# Redesigning a minibinder against a sigma-70 region 2 protein

The target was an RNA polymerase sigma-70 region 2 domain-containing protein from Mucilaginibacter.

Target sequence: MDKNYTSQPALVELLLRRDPKGCQHLCESYSGRLYGFIVRIVKDAKAADRVLEKTFTAICNNIHQYTHSQLTFLTWALQLARSESIDYLCISKQKASFKEDKNKDNTDDTTAVAEIAVFNMIHQGYKVYEVAELLGMTVEDVKLNIRKAMKQKKNAN

Starting binder sequence: SSFLQALFREAVPLYRKYLDAFIAEFIKRYEDLGDDDDDEDELLEKLGREYFKLYRRAASELFSRAQ

Here is the predicted structure of the unmutated complex.
Amino acid sequence: MDKNYTSQPALVELLLRRDPKGCQHLCESYSGRLYGFIVRIVKDAKAADRVLEKTFTAICNNIHQYTHSQLTFLTWALQLARSESIDYLCISKQKASFKEDKNKDNTDDTTAVAEIAVFNMIHQGYKVYEVAELLGMTVEDVKLNIRKAMKQKKNAN
Amino acid sequence: SSFLQALFREAVPLYRKYLDAFIAEFIKRYEDLGDDDDDEDELLEKLGREYFKLYRRAASELFSRAQ
């Protein structure tokens, strides 16, 4: 009786019914937001793809649990994405136990992630001023990140 | 579960493929821009929308083949 409201999105209904259109809608509507969230944690685009795959699988496998929560779908999906990202980092640390060091190369990783975050949000349809608001930076900083990415791409050819 | 994982393993790289293509095309066209900052923003936002639409089309085709 406590879950009688109709505020569930059409996506959740499709996922509950195991309708293949639910998986398509999930990818089309949430890949950008989940990828952007994941890549900031794992700081590796290839790893982020693998973690996103696991996150989508977990969403589909656990969608009944969402209907018993009081979270928005996005918040619930982000919690799964965070859990999968942390699992990846723990496994990665165990495999690379000789190289875990927090005071090395963090600045370079942070810069590359910021540049990807800007382009990723524009790709999702945000305007430049909206990207600035959502990332908590000035419009000038957004444009600086864009231009940094262009210099790095030119140097790598 | 195995089916879903295989499906997402194919679908997930499509997002980054088109994100990377968007960035590459913007860099290529940026060299032809004038001095106007508004032209830069307009090109960036236009290409972003175009390549996201291409991604959605590719994803739709992938899921159509799966069913």

All structures were predicted, and each effect came from comparing computed interfaces rather than from measurement.

Round 1. For this binder, Y15L with S60E was predicted to be binding-neutral, and the starting design remained the parent sequence. The binder's Tyr15 had lain against the target's Ser31, Gly32 and Tyr35 and hydrogen-bonded to its Asn120 and His123, whereas leucine only grazed the surface. Binder position 60 kept its hydrogen bond to target Gln24. The contacts did not explain why losing the tyrosine cost so little.

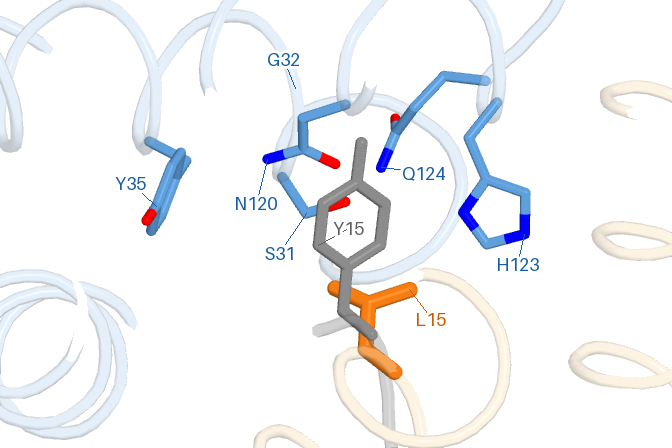
Y15L is shown near target Ser31, Tyr35, Asn120 and His123, with the old side chain gray, the new one orange and target residues blue. Dashes in these pictures mark polar contacts in a single prediction; the description keeps to bonds found in a majority of the models.

Round 2. The thing to know about F52Q with A59V is that the pair strengthened the modelled interaction. Glutamine kept the phenylalanine's packing and backbone hydrogen bond with target His123, while valine rested against target Glu28, which alanine had scarcely reached. The larger valine may have filled a gap, although neither substitution was tested alone. Both entered the parent sequence.

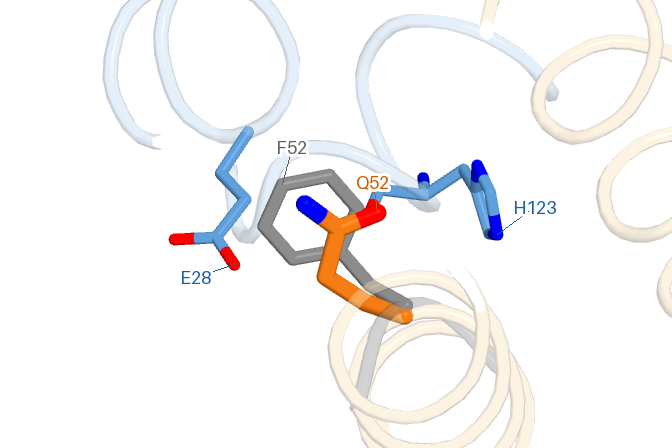
F52Q is shown with target Glu28 and His123.

Round 3. In the mutant carrying Q5S and Y55V, predicted binding was greatly diminished, and the pair was dropped. Binder position 5 made little contact either way. The binder's Tyr55, however, had hydrogen-bonded to target Ser31 and the backbone of target Cys27. Valine, which has no hydroxyl, leaned on target His123 instead, so the lost bonds were a plausible cause.

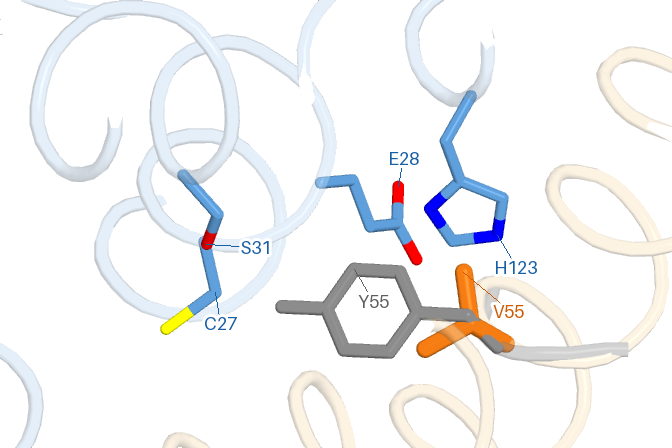
Y55V is shown with target Cys27, Glu28, Ser31 and His123.

Round 4. The R9Y and E45R variant's engagement with the target likely remained steady, according to the prediction. Tyrosine still lay against target Glu53 but could not replace the arginine's salt bridge. The binder's Glu45 had touched target Lys127 and hydrogen-bonded to the backbone of target Val128, while arginine there found no lasting partner. Both polar links appeared dispensable, and the parent sequence stood.

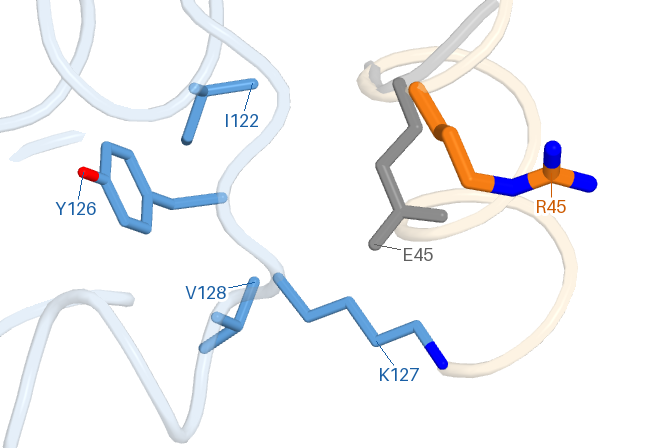
E45R is shown with target Ile122, Tyr126, Lys127 and Val128.

Round 5. Once I23V and Q52L were introduced, the binder was expected to bind as before, and neither was kept. The shorter valine stayed on target Phe119 but no longer reached target Lys153. Leucine packed against the target's His123 and Gln124 without the earlier backbone hydrogen bond, suggesting that binder position 52 accepted polar and nonpolar side chains alike.

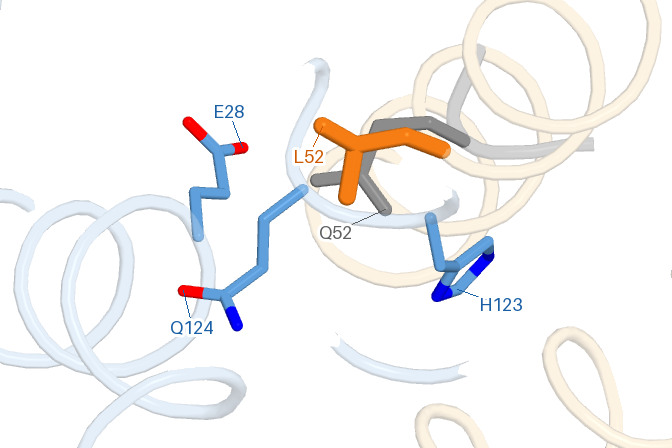
Q52L is shown with target Glu28, His123 and Gln124.

Round 6. The Y30V and D41I variant's predicted grip was no tighter or looser than before. Valine retained contact with target Met150 but gave up the tyrosine's hydrogen bond to target Arg147. Isoleucine stayed against target Val128 and traded the aspartate's salt bridge with target Lys143 for packing. Nonpolar contact apparently sufficed at both sites, and the parent sequence was unchanged.

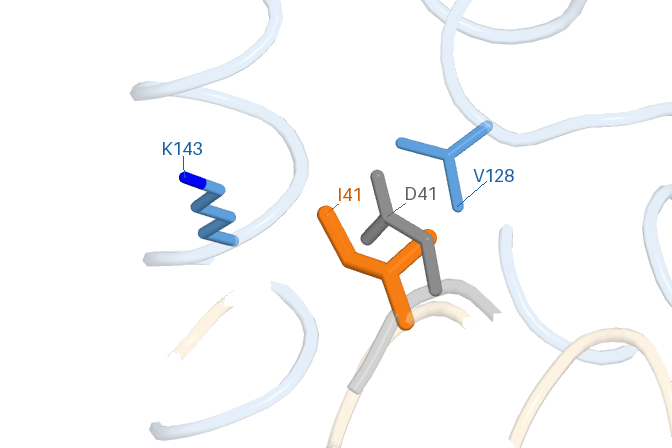
D41I is shown with target Val128 and Lys143.

Round 7. For this binder, V12A with S60R helped predicted binding. Alanine still touched the target's Leu52 and Glu53, though it lost the valine's contacts with target Asp49 and Phe56. Where serine had made only glancing contact, the long, positive arginine lay along target Gln24 and formed a salt bridge with target Glu28. That charge pairing may have helped, as may a closer fit around alanine. Both joined F52Q and A59V in the parent sequence.

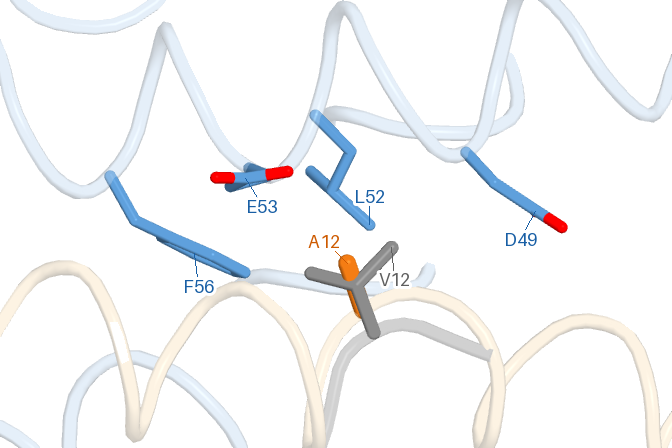
V12A is shown with target Asp49, Leu52, Glu53 and Phe56.

Round 8. The thing to know about R9F with F63Y is that the pair severely weakened the modelled interaction, and it was discarded. The binder's Arg9 had paired with target Glu53, and its Phe63 had nestled against the target's Pro20, Cys23, Gln24 and Cys27. The variant could not be placed reliably, leaving no new contacts to interpret. Since binder position 9 had tolerated a ring in round 4, the added hydroxyl at 63 was the likelier, though unproven, cause.

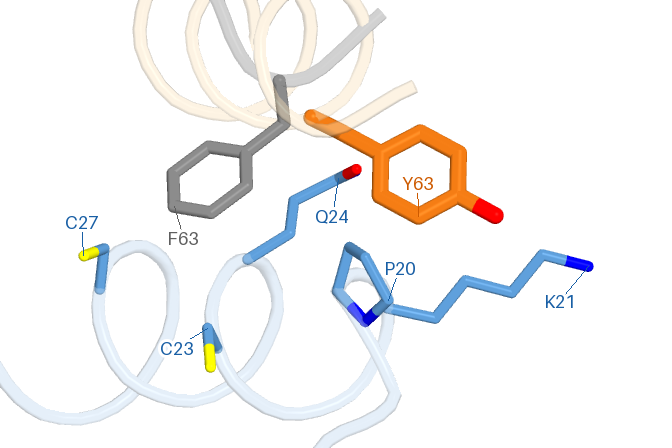
F63Y is shown overlaid on the parent's pose, near target Pro20, Cys23, Gln24 and Cys27.

Round 9. In the mutant carrying F8K and F26Y, computed binding was diminished, so neither was retained. The binder's Phe8 had occupied a largely nonpolar patch formed by the target's Cys23, Cys27, Phe56, Thr57 and Cys60. Lysine merely brushed its edge, probably because burying a charge there was costly, and the neighbouring binder Arg9 lost its salt bridge. Tyrosine at binder position 26 preserved the contacts with target Phe119 and Met150.

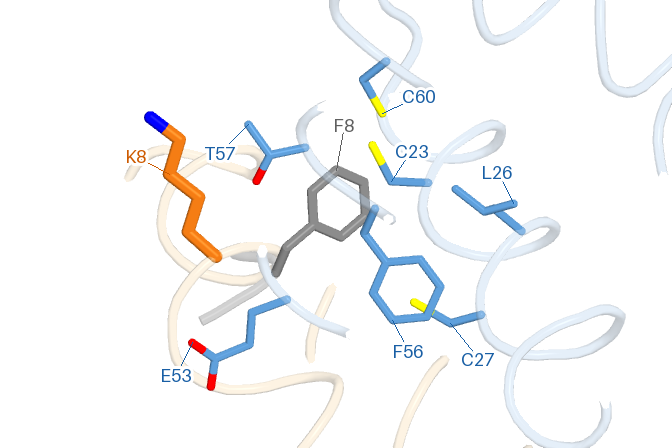
F8K is shown with target Cys23, Cys27, Phe56, Thr57 and Cys60.

Round 10. The Y30F and R56Q variant's engagement was predicted to remain steady. Phenylalanine lost the hydrogen bond to target Arg147 but packed against that residue and target Met150. Glutamine kept the arginine's contact with target Glu28 and added a hydrogen bond to its backbone. These modest exchanges seemed to balance, and the parent sequence stayed.

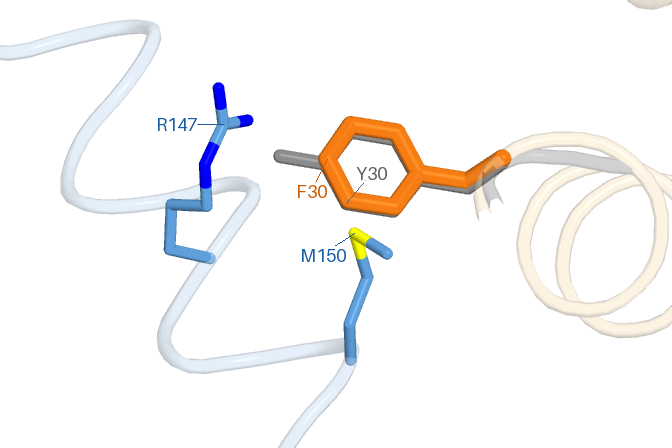
Y30F is shown with target Arg147 and Met150.

Round 11. Once V59H and Q67Y were introduced, the binder was expected to bind far more loosely, and both were set aside. Histidine lost the valine's packing against target Glu28 and only skimmed target Cys27, perhaps because its polar ring fitted poorly. Tyrosine at the binder's tail gained contact with target Pro20, but distant links to the target's Arg147 and Lys154 disappeared.

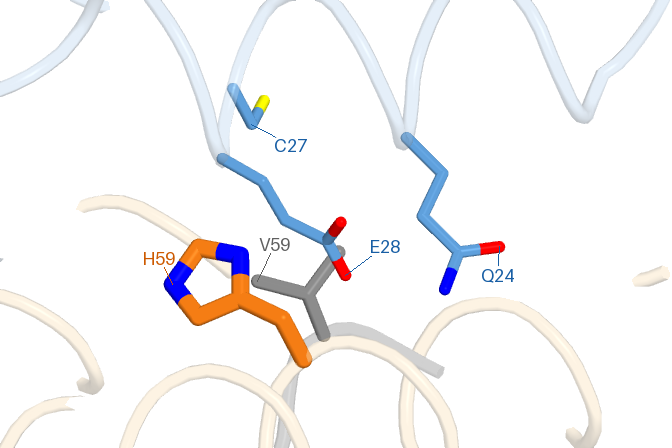
V59H is shown with target Gln24, Cys27 and Glu28.

Round 12. The F8M and F22P variant's predicted grip was much looser than before, and it was rejected. The binder's Phe8 had covered the patch around target Phe56, and its Phe22 had rested on the target's Phe119, Ile122 and His123. No trustworthy arrangement emerged for the variant. Proline may have disrupted the binder's first helix, but the loss of either ring could also have mattered.

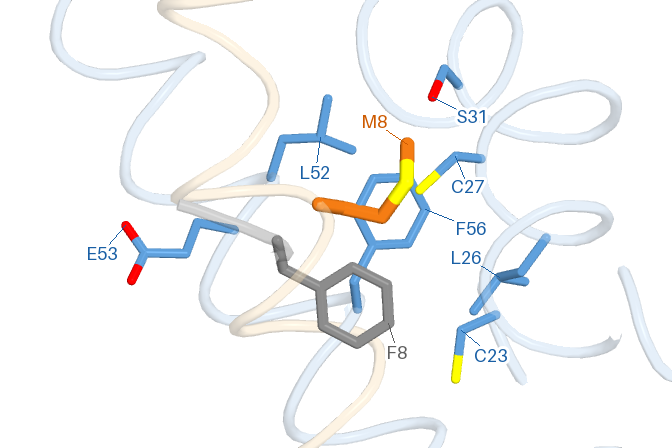
F8M is shown overlaid on the parent's pose, near target Cys23, Cys27 and Phe56.

Round 13. For this binder, L19I with Y30F hindered predicted binding and was not carried forward. The binder's Leu19 had fitted among the target's Tyr35, Phe119, Asn120 and His123, of which isoleucine reached only the last. Y30F made the same contacts as in the neutral round 10, which pointed to L19I. Branching closer to the backbone probably gave isoleucine a less suitable shape.

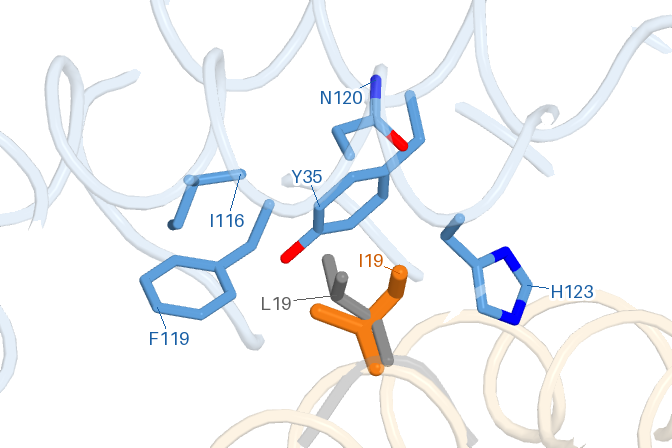
L19I is shown with target Tyr35, Phe119, Asn120 and His123.

Round 14. The thing to know about F8M with V59S is that the pair sharply weakened the computed interaction. Methionine kept the phenylalanine's contacts with the target's Cys23, Cys27 and Phe56 but missed its Thr57 and Cys60. Serine hardly reached target Glu28, where valine had packed. Thinner packing at either site could have been responsible, and the parent sequence was retained.

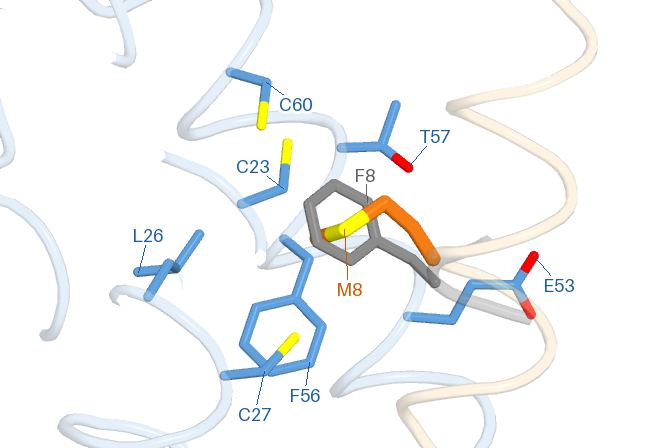
F8M is shown with target Cys23, Cys27, Phe56, Thr57 and Cys60.

Round 15. In the mutant carrying Q5E and D41E, predicted binding was preserved. Glutamate at binder position 5 lay against target Thr57, as glutamine had. At position 41, the longer acid maintained both the contact with target Val128 and the salt bridge with target Lys143. The similar contacts were consistent with the outcome, and neither substitution was adopted.

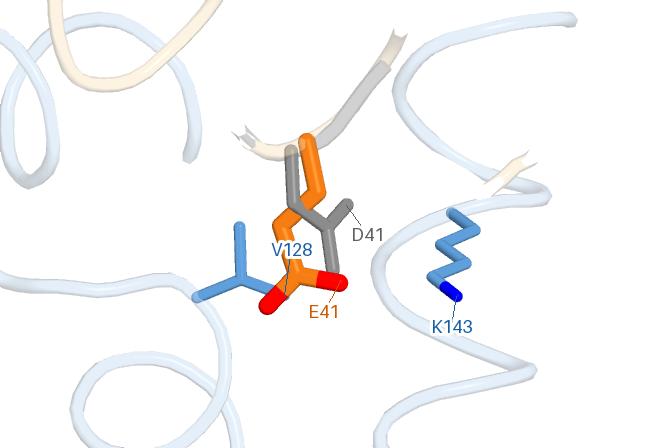
D41E is shown with target Val128 and Lys143.

Round 16. The R9V and E45H variant's engagement likely remained steady in the model, leaving the parent sequence in place. Valine touched target Glu53 without a salt bridge, again suggesting that this charge pair was optional. Histidine stayed against target Lys127, reached target Ile122 and hydrogen-bonded to the target backbone at Tyr126 instead of Val128, perhaps making up for the glutamate.

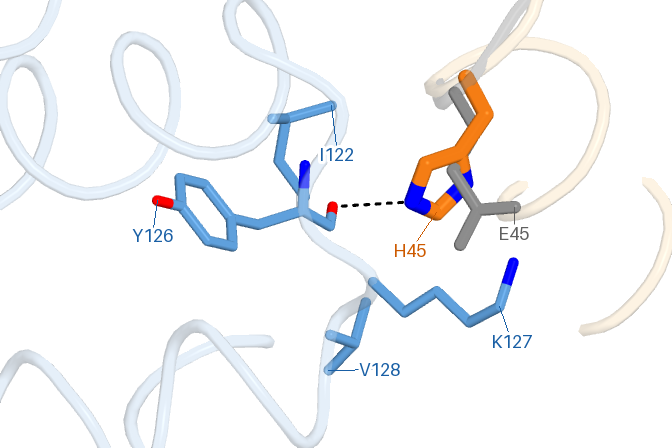
E45H is shown with target Ile122, Tyr126, Lys127 and Val128.

The best design overall came from round 7 and carried V12A, F52Q, A59V and S60R. Its interface was modelled with confidence, and it was predicted to bind better than the starting design.

Final binder sequence: SSFLQALFREAAPLYRKYLDAFIAEFIKRYEDLGDDDDDEDELLEKLGREYQKLYRRAVRELFSRAQ

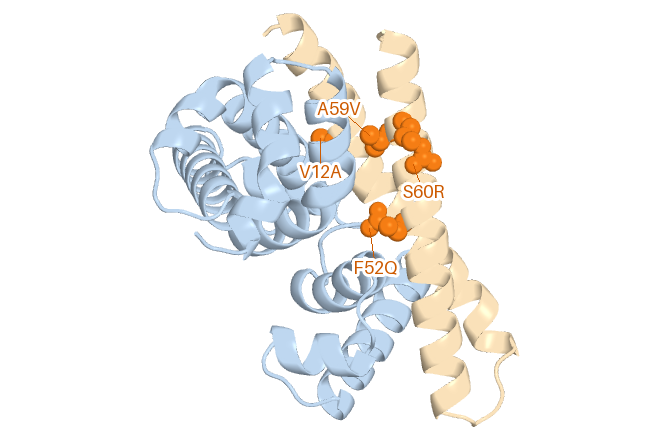
The whole final complex is shown with the target pale blue, the binder pale orange and the side chains that differ from the start as orange spheres.

For this target, the predictions favored well-fitted side chains on both binder helices, although paired substitutions left each position's role an inference. On the first helix, they favored phenylalanine at 8 for the nonpolar patch around target Phe56, and leucine at 19 between target Tyr35 and Phe119. On the second, they favored a hydrogen-bonding tyrosine at 55 near target Ser31, a compact valine at 59 against target Glu28, and phenylalanine at 63 beside target Cys23. Arginine at 60, pairing with target Glu28, was favored together with a small alanine at 12.

Binder positions 9, 30, 41, 45 and 52 each accepted different chemistry, so many polar links appeared replaceable. The predictions disfavored variants with lysine or methionine at binder position 8, isoleucine at 19, proline at 22, valine at 55, histidine or serine at 59, or tyrosine at 63.